The target is a cupin from a bacterium of the Terrabacteria group, a member of a protein family known for its β-barrel fold. Its binding site is made mostly of loops, with a short stretch of strand and part of a helix alongside.

Target sequence: MPIYDQESLEPKEIHPGVKVRIMHGENIMMMLVDISPGATVPTHTHENEQAGRVLSGSFKLVIDGKEHDLKEGDHYMIPSNVPHSAHGTSSNSLALDIFSPPREDYKKL

Starting design, a 76-residue minibinder: SKEQEEKLEILYGMMEFGRGEKRSSLKDLRRALKKTSSKKKRKKYRKMIRTVTRENRESMMALAMMIRLVKLGLYN

The two are predicted to dock like this:
Amino acid sequence: MPIYDQESLEPKEIHPGVKVRIMHGENIMMMLVDISPGATVPTHTHENEQAGRVLSGSFKLVIDGKEHDLKEGDHYMIPSNVPHSAHGTSSNSLALDIFSPPREDYKKL
Amino acid sequence: SKEQEEKLEILYGMMEFGRGEKRSSLKDLRRALKKTSSKKKRKKYRKMIRTVTRENRESMMALAMMIRLVKLGLYN
Repeated sequence: MPIYDQESLEPKEIHPGVKVRIMHGENIMMMLVDISPGATVPTHTHENEQAGRVLSGSFKLVIDGKEHDLKEGDHYMIPSNVPHSAHGTSSNSLALDIFSPPREDYKKL
Repeated sequence: SKEQEEKLEILYGMMEFGRGEKRSSLKDLRRALKKTSSKKKRKKYRKMIRTVTRENRESMMALAMMIRLVKLGLYN
């Protein structure tokens, strides 16, 4: 069974100031996402259901046009095909996102 | 230099990722727009299509600037 630690995963920068570390099996993907101050994950959609938890820091999550200010310990669910974006604050933030099924575009990173 | 080549590979990779994410998102949003007759929901989907397009263009412009700076030796 694969075990992942921070030293074994190399972050990949997918947008300026947004780095991801991907872990996946056949049906579930986990992603650690680092968002630098002021960085943005642009508005996008995907068929994958997405769950997440803020592990440290804070960021703004916009889901279906509604803004949510998230902080450490907050959880979220983004249904399939719902447009969303994420926006960094003044500090670094880290979140754990879970996708089902795995995001195919992230497997190619 | 080798360091420059590595930075450029990362930046070009981000451009390719962003282009694919835009195409996939627009495909999904256009499909959703076709499926709904609600004027309120259609207006919302059209706005989101504009947002996805604008945000992607802004990201591509920022990446292009970073690539130019790396090529000139001005980006660390």

Two binder helices face the site. The first lies against target residues Glu13 to Pro16, His44 and Thr45, and reaches Arg103, Asp105 and Tyr106. The second meets target Pro16, Thr43, Asp64 and Pro83. All structures and binding effects described here are computed predictions, not experimental findings.

Each mutant in this ranked series carries one binder mutation and is compared with the working design, the best sequence up to that point.

## Mutant 1: p.Asp28Tyr

Binder Asp28, in the first helix, rests against target Thr45. With p.Asp28Tyr, the binder is expected to bind less tightly, and Asp28 stays. The mutant cannot be placed reliably on the target, so its contacts are unknown. An aromatic ring may be a poor substitute for a small, charged group beside this loop.

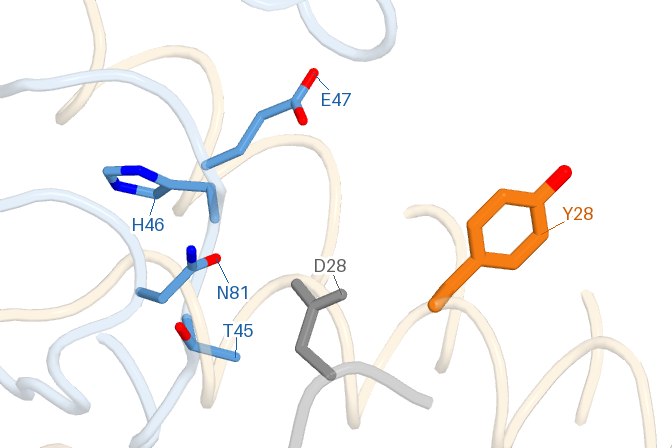
Binder p.Asp28Tyr near target Thr45, His46, Glu47 and Asn81, with the old side chain in gray, the new one in orange and target residues in blue. In every panel, a dashed line is a polar contact in that particular model; the discussion ignores those that don't recur across predictions.

## Mutant 2: p.Ser25His

Binder Ser25, in the first helix, touches target His44 and hydrogen-bonds to the backbone of Thr45. Predicted binding under p.Ser25His is impaired, so serine is kept. No dependable structure emerges, but histidine is probably too large to reproduce the close backbone bond that serine makes.

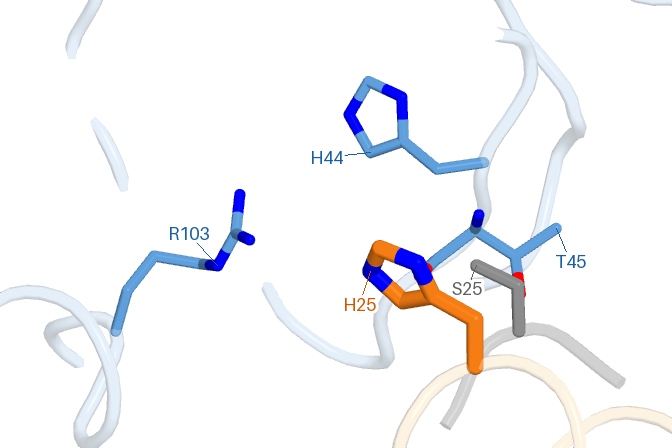
Binder p.Ser25His with target His44, Thr45 and Arg103.

## Mutant 3: p.Asp28Thr

This mutation puts a small, neutral residue in place of binder Asp28, next to target Thr45. When p.Asp28Thr is introduced, the complex is predicted to be weaker, and the mutation is dropped. Its geometry is uncertain. Since both threonine and tyrosine fall short, aspartate's charge or shape may matter more than size alone.

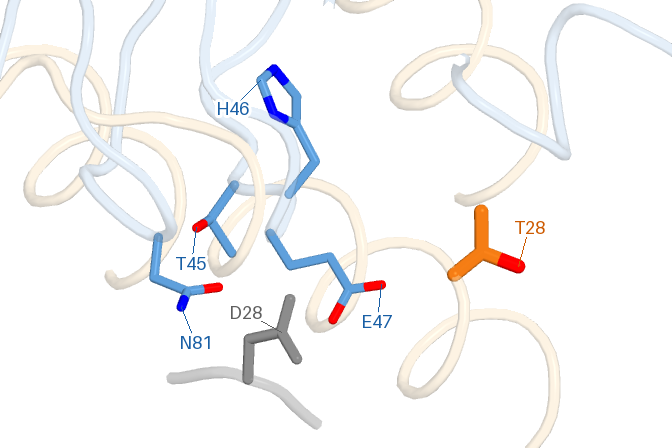
Binder p.Asp28Thr with target Thr45, His46, Glu47 and Asn81.

## Mutant 4: p.Met48Phe

Binder Met48, in the second helix, lies against target Asp64 and Pro83. With p.Met48Phe, the binder is expected to hold less tightly, leaving the working design unchanged. The new contacts cannot be assigned with confidence. A rigid, bulky ring may fit poorly on this partly polar patch.

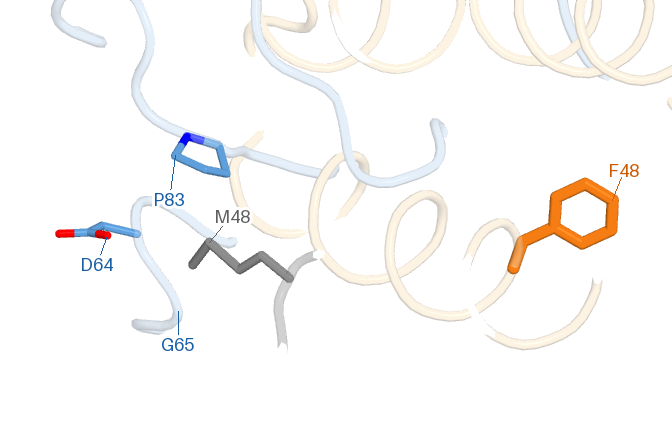
Binder p.Met48Phe with target Asp64, Gly65 and Pro83.

## Mutant 5: p.Met14Leu

Binder Met14, in the first helix, stretches along target Glu13, Ile14, His15 and Pro16. Computed binding under p.Met14Leu is impaired, and methionine remains. There is no trustworthy placement to inspect. Leucine is also hydrophobic, which suggests that methionine's reach and flexibility are what suit this strand.

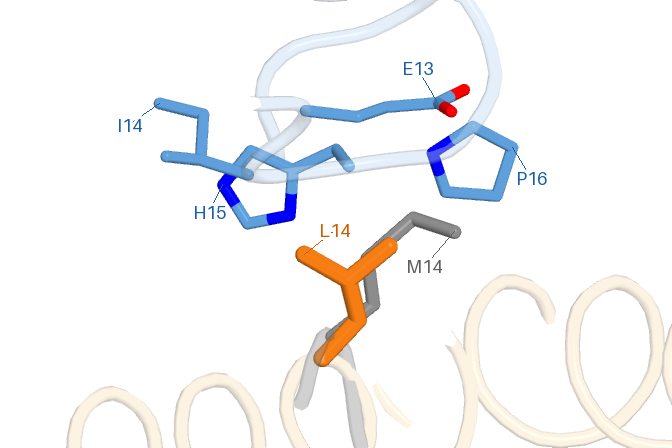
Binder p.Met14Leu with target Glu13, Ile14, His15 and Pro16.

## Mutant 6: p.Glu21Met

Binder Glu21, in the first helix, hydrogen-bonds to target His15, touches His44 and forms a salt bridge with Arg103, while lying near the negative charge of Asp105. When p.Glu21Met is introduced, the modelled complex is tighter, and this mutant becomes the working design.

Met21 nestles against target His15, Pro42 and His44, and binder Phe17 gains a contact with target Leu109. Nonpolar packing against these rings, together with relief from charge repulsion, probably outweighs the lost polar bonds.

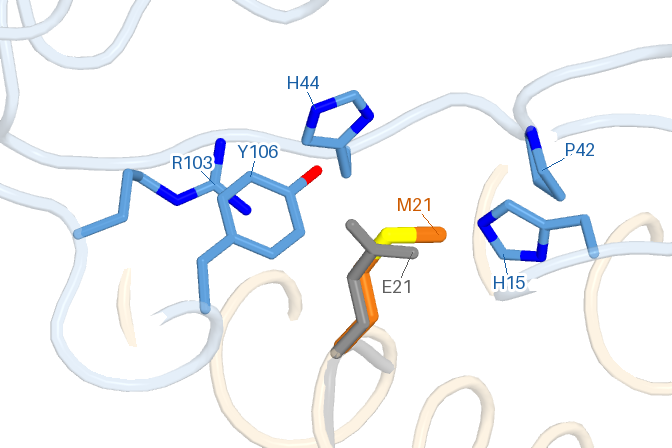
Binder p.Glu21Met with target His15, Pro42, His44, Arg103 and Tyr106.

## Mutant 7: p.Met14Val

Valine replaces binder Met14, which spans target Glu13 to Pro16. With p.Met14Val, the binder is expected to bind far less tightly, so Met14 stays. No reliable arrangement is found. Valine is probably too short to cover the strand, and its branching next to the backbone is less favorable in a helix.

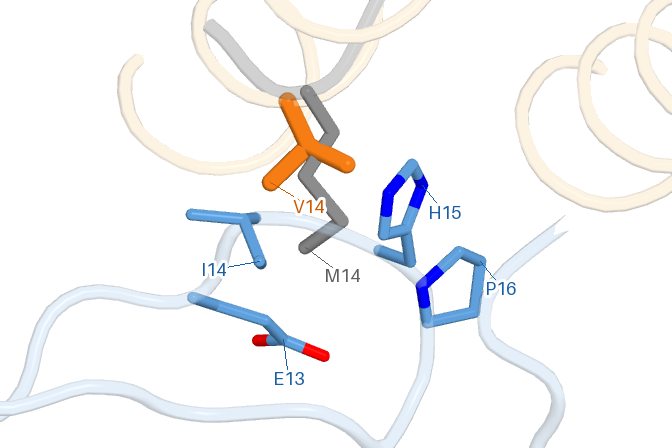
Binder p.Met14Val with target Glu13 to Pro16.

## Mutant 8: p.Val52His

Binder Val52, in the second helix, sits against target Thr43. Predicted binding under p.Val52His is severely impaired, and valine is retained. The mutant's position on the target is unresolved. A larger, polar ring may crowd Thr43 and disturb the hydrogen bonds it makes with binder Glu55.

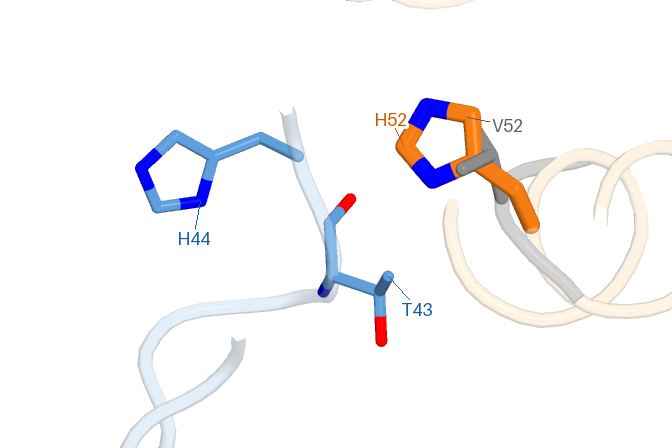
Binder p.Val52His with target Thr43 and His44.

## Mutant 9: p.Glu55Ser

Binder Glu55, in the second helix, hydrogen-bonds to both the backbone and the side chain of target Thr43. When p.Glu55Ser is introduced, the computed complex is much weaker, and the mutation is set aside. Although the structure is uncertain, serine is probably too short to reach either bonding partner.

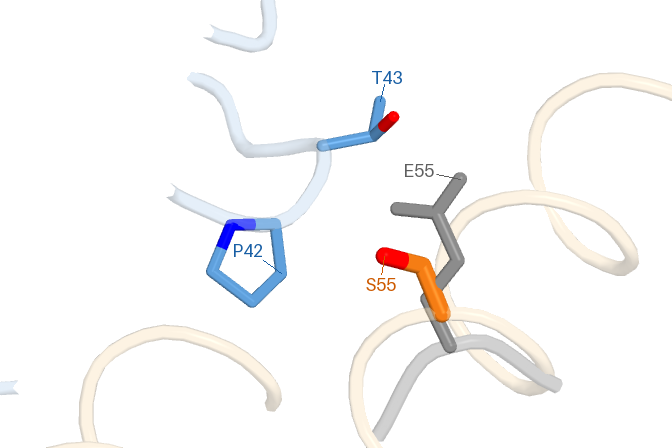
Binder p.Glu55Ser with target Pro42 and Thr43.

## Mutant 10: p.Met48Asp

In the current working design, binder Met48 touches only target Pro83. With p.Met48Asp, the binder is expected to bind more tightly, and the mutation is carried forward.

Asp48 keeps the Pro83 contact but sits near the like charge of target Asp64, and binder Phe17 loses its contact with target Leu109. These contacts do not explain the gain. Taken with the phenylalanine result, it may reflect a preference for a small, polar residue here.

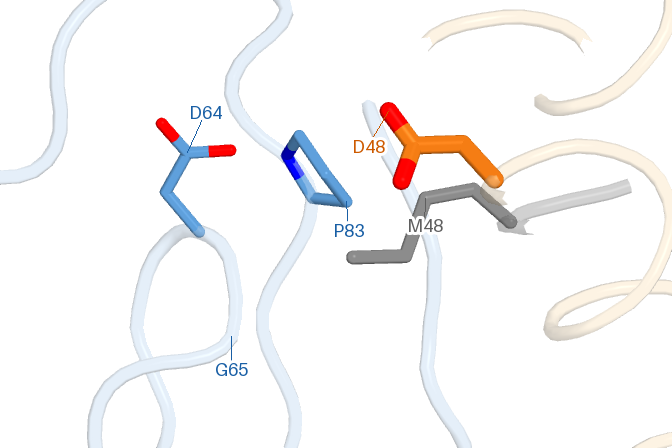
Binder p.Met48Asp with target Asp64, Gly65 and Pro83.

## Mutant 11: p.Ala62Lys

Binder Ala62, in the second helix, makes no consistent contact with the target. Predicted binding under p.Ala62Lys is improved, and lysine joins the working design. Lys62 only grazes target Pro16, which hardly accounts for the result. Its long side chain may add a little packing, or its charge may suit a target that is acidic overall.

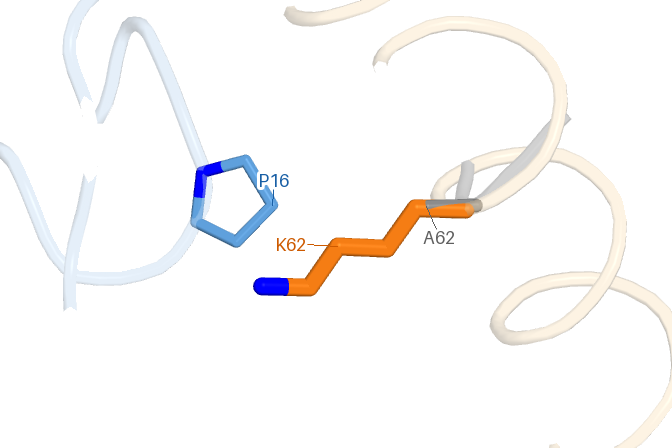
Binder p.Ala62Lys with target Pro16.

## Mutant 12: p.Leu29Asp

Binder Leu29, in the first helix, leans on target Thr45. When p.Leu29Asp is introduced, the complex is predicted to be weaker, so leucine stays.

Asp29 still touches Thr45 and adds a hydrogen bond to it. Binder Ser25 also gains packing against that threonine, and binder Asp28 reaches target His46 and Glu47. The added contacts do not explain the loss; the cost of stripping water from a carboxylate may exceed what they return.

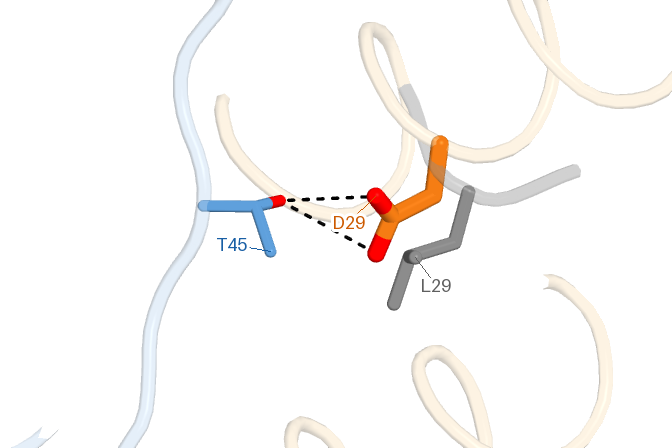
Binder p.Leu29Asp with target Thr45.

## Mutant 13: p.Ser25His

Histidine now replaces binder Ser25 in a design carrying p.Glu21Met/p.Met48Asp/p.Ala62Lys. The serine still touches target His44 and bonds to the Thr45 backbone. With p.Ser25His, this binder is expected to bind far less tightly, and the mutation is not kept.

His25 lies against target His44 and Thr45 and hydrogen-bonds to Arg103 and Asp105, but the backbone bond is gone. Binder Asp28 and Arg31 gain contacts with target Glu47. Meanwhile, binder Phe17 and Met21 both lose target His15, and Met21 exchanges target Pro42 for Tyr106. The larger side chain appears to shift the first helix away from its preferred packing.

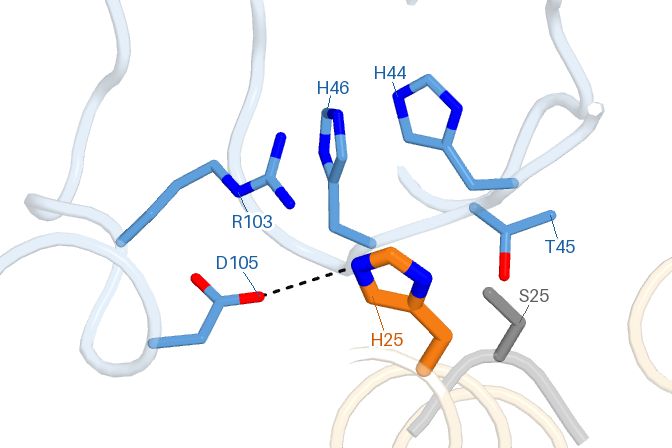
Binder p.Ser25His with target His44, Thr45, His46, Arg103 and Asp105.

## Mutant 14: p.Ser59Leu

Binder Ser59, in the second helix, just brushes target Pro42. Modelled binding under p.Ser59Leu is improved, and the working design takes on the mutation. Leu59 settles against target Pro16, while binder Phe17 picks up a contact with target Asp105. Leucine probably extends the nonpolar cover that binder Leu63 and Met66 give the Pro16 ring.

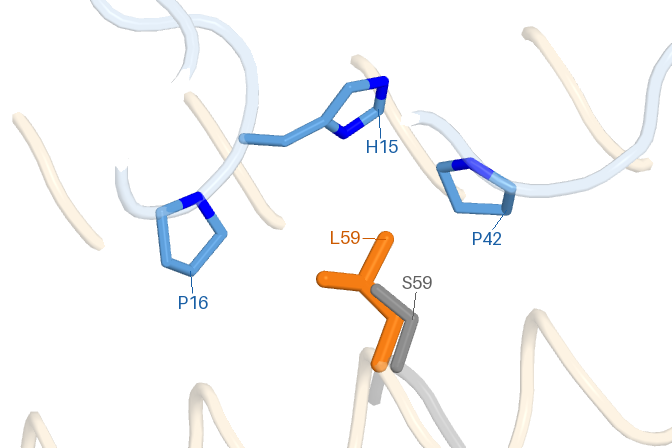
Binder p.Ser59Leu with target His15, Pro16 and Pro42.

## Mutant 15: p.Glu55Pro

Binder Glu55 lies against target Thr43 and hydrogen-bonds to its backbone and side chain. When p.Glu55Pro is introduced, the predicted complex is much weaker, and glutamate remains. The mutant has no well-defined placement. Like serine, proline presumably loses the bonds to Thr43, and it may also kink the second helix.

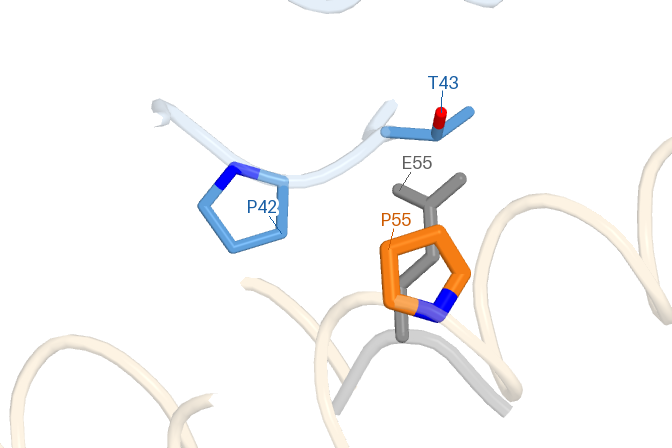
Binder p.Glu55Pro with target Pro42 and Thr43.

## Mutant 16: p.Met14Gln

Glutamine replaces binder Met14 where it runs along target Glu13 to Pro16. With p.Met14Gln, the binder is expected to bind much less tightly, so methionine is kept. The new contacts are uncertain. Glutamine is similar in length but ends in a polar amide, so the leucine, valine and glutamine results together suggest a need for both reach and nonpolar character.

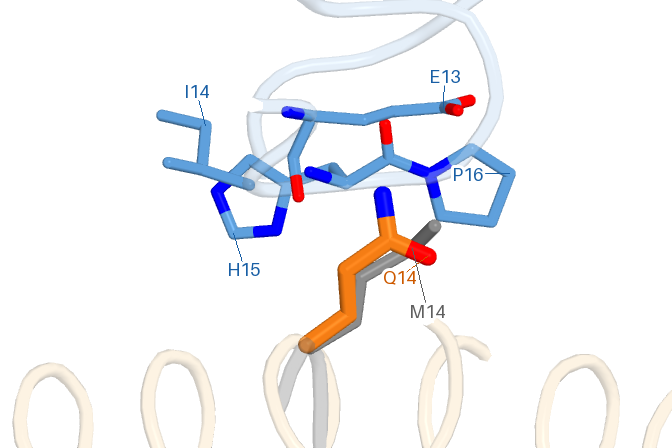
Binder p.Met14Gln with target Glu13 to Pro16.

## Mutant 17: p.Val52Ile

Isoleucine adds one carbon to binder Val52, which contacts target Thr43. Predicted binding under p.Val52Ile is essentially preserved, and the working design keeps valine. Ile52 maintains the Thr43 contact, while binder Leu29 loses touch with target Thr45. The position seems to tolerate a slightly larger aliphatic group, unlike histidine, without benefiting from it.

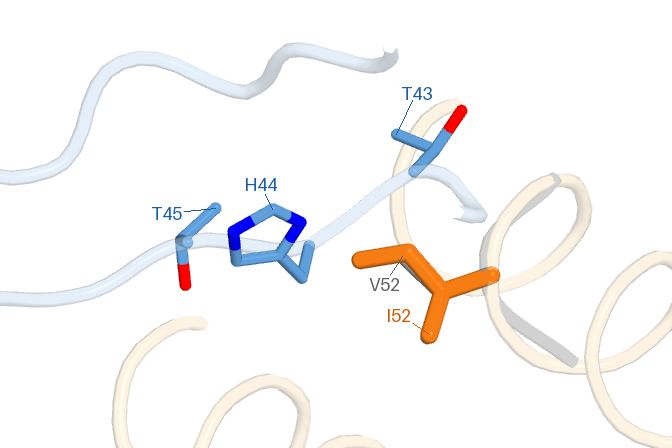
Binder p.Val52Ile with target Thr43, His44 and Thr45.

## The final design

The best design of the series carries p.Glu21Met/p.Met48Asp/p.Ser59Leu/p.Ala62Lys. It is predicted to bind far better than the starting design, and its interface is modelled with confidence.

Final sequence: SKEQEEKLEILYGMMEFGRGMKRSSLKDLRRALKKTSSKKKRKKYRKDIRTVTRENRELMMKLAMMIRLVKLGLYN

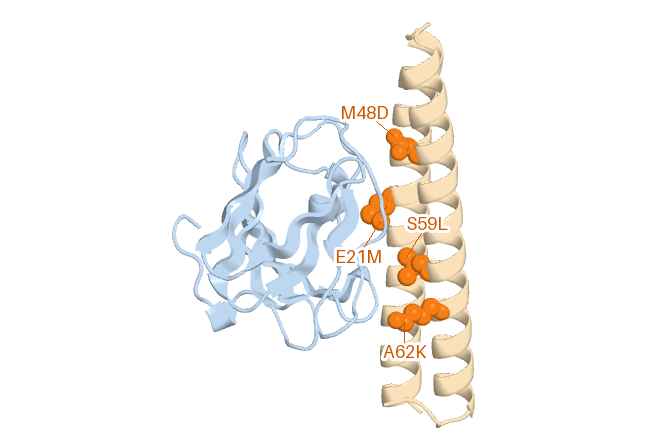
The whole final complex, with the target in pale blue, the binder in pale orange and the side chains that differ from the start as orange spheres.

## What this target wants from a binder

The predictions favor nonpolar packing around target His15 and Pro16. On the binder's first helix, that means a long, flexible Met14 along target Glu13 to Pro16, and methionine over glutamate at position 21, among target His15, Pro42 and His44. Between them, binder Phe17 touches target Ile14, His15, Asp105, Tyr106 and Leu109, though no mutant tests it. On the second helix, Leu59 and Lys62 join the untested Leu63 and Met66 around target Pro16.

Along the target loop from Thr43 to Thr45, the predictions favor well-placed hydrogen bonds and compact side chains. Binder Glu55 has the reach to bond with target Thr43, with valine or isoleucine beside it at position 52. A small binder Ser25 bonds to the backbone of target Thr45, with Leu29 and Asp28 preferred nearby in the binder. Next to target Pro83, aspartate is the best residue tried at binder position 48, for reasons that remain unclear, and the untested binder Lys44 forms a salt bridge with target Asp64.

The predictions disfavor the bulky rings tried at binder positions 25, 28, 48 and 52, branched or polar replacements for Met14, and serine or proline at position 55. Extra hydrogen bonds are no guarantee of tighter predicted binding, particularly when they come at the expense of nonpolar packing.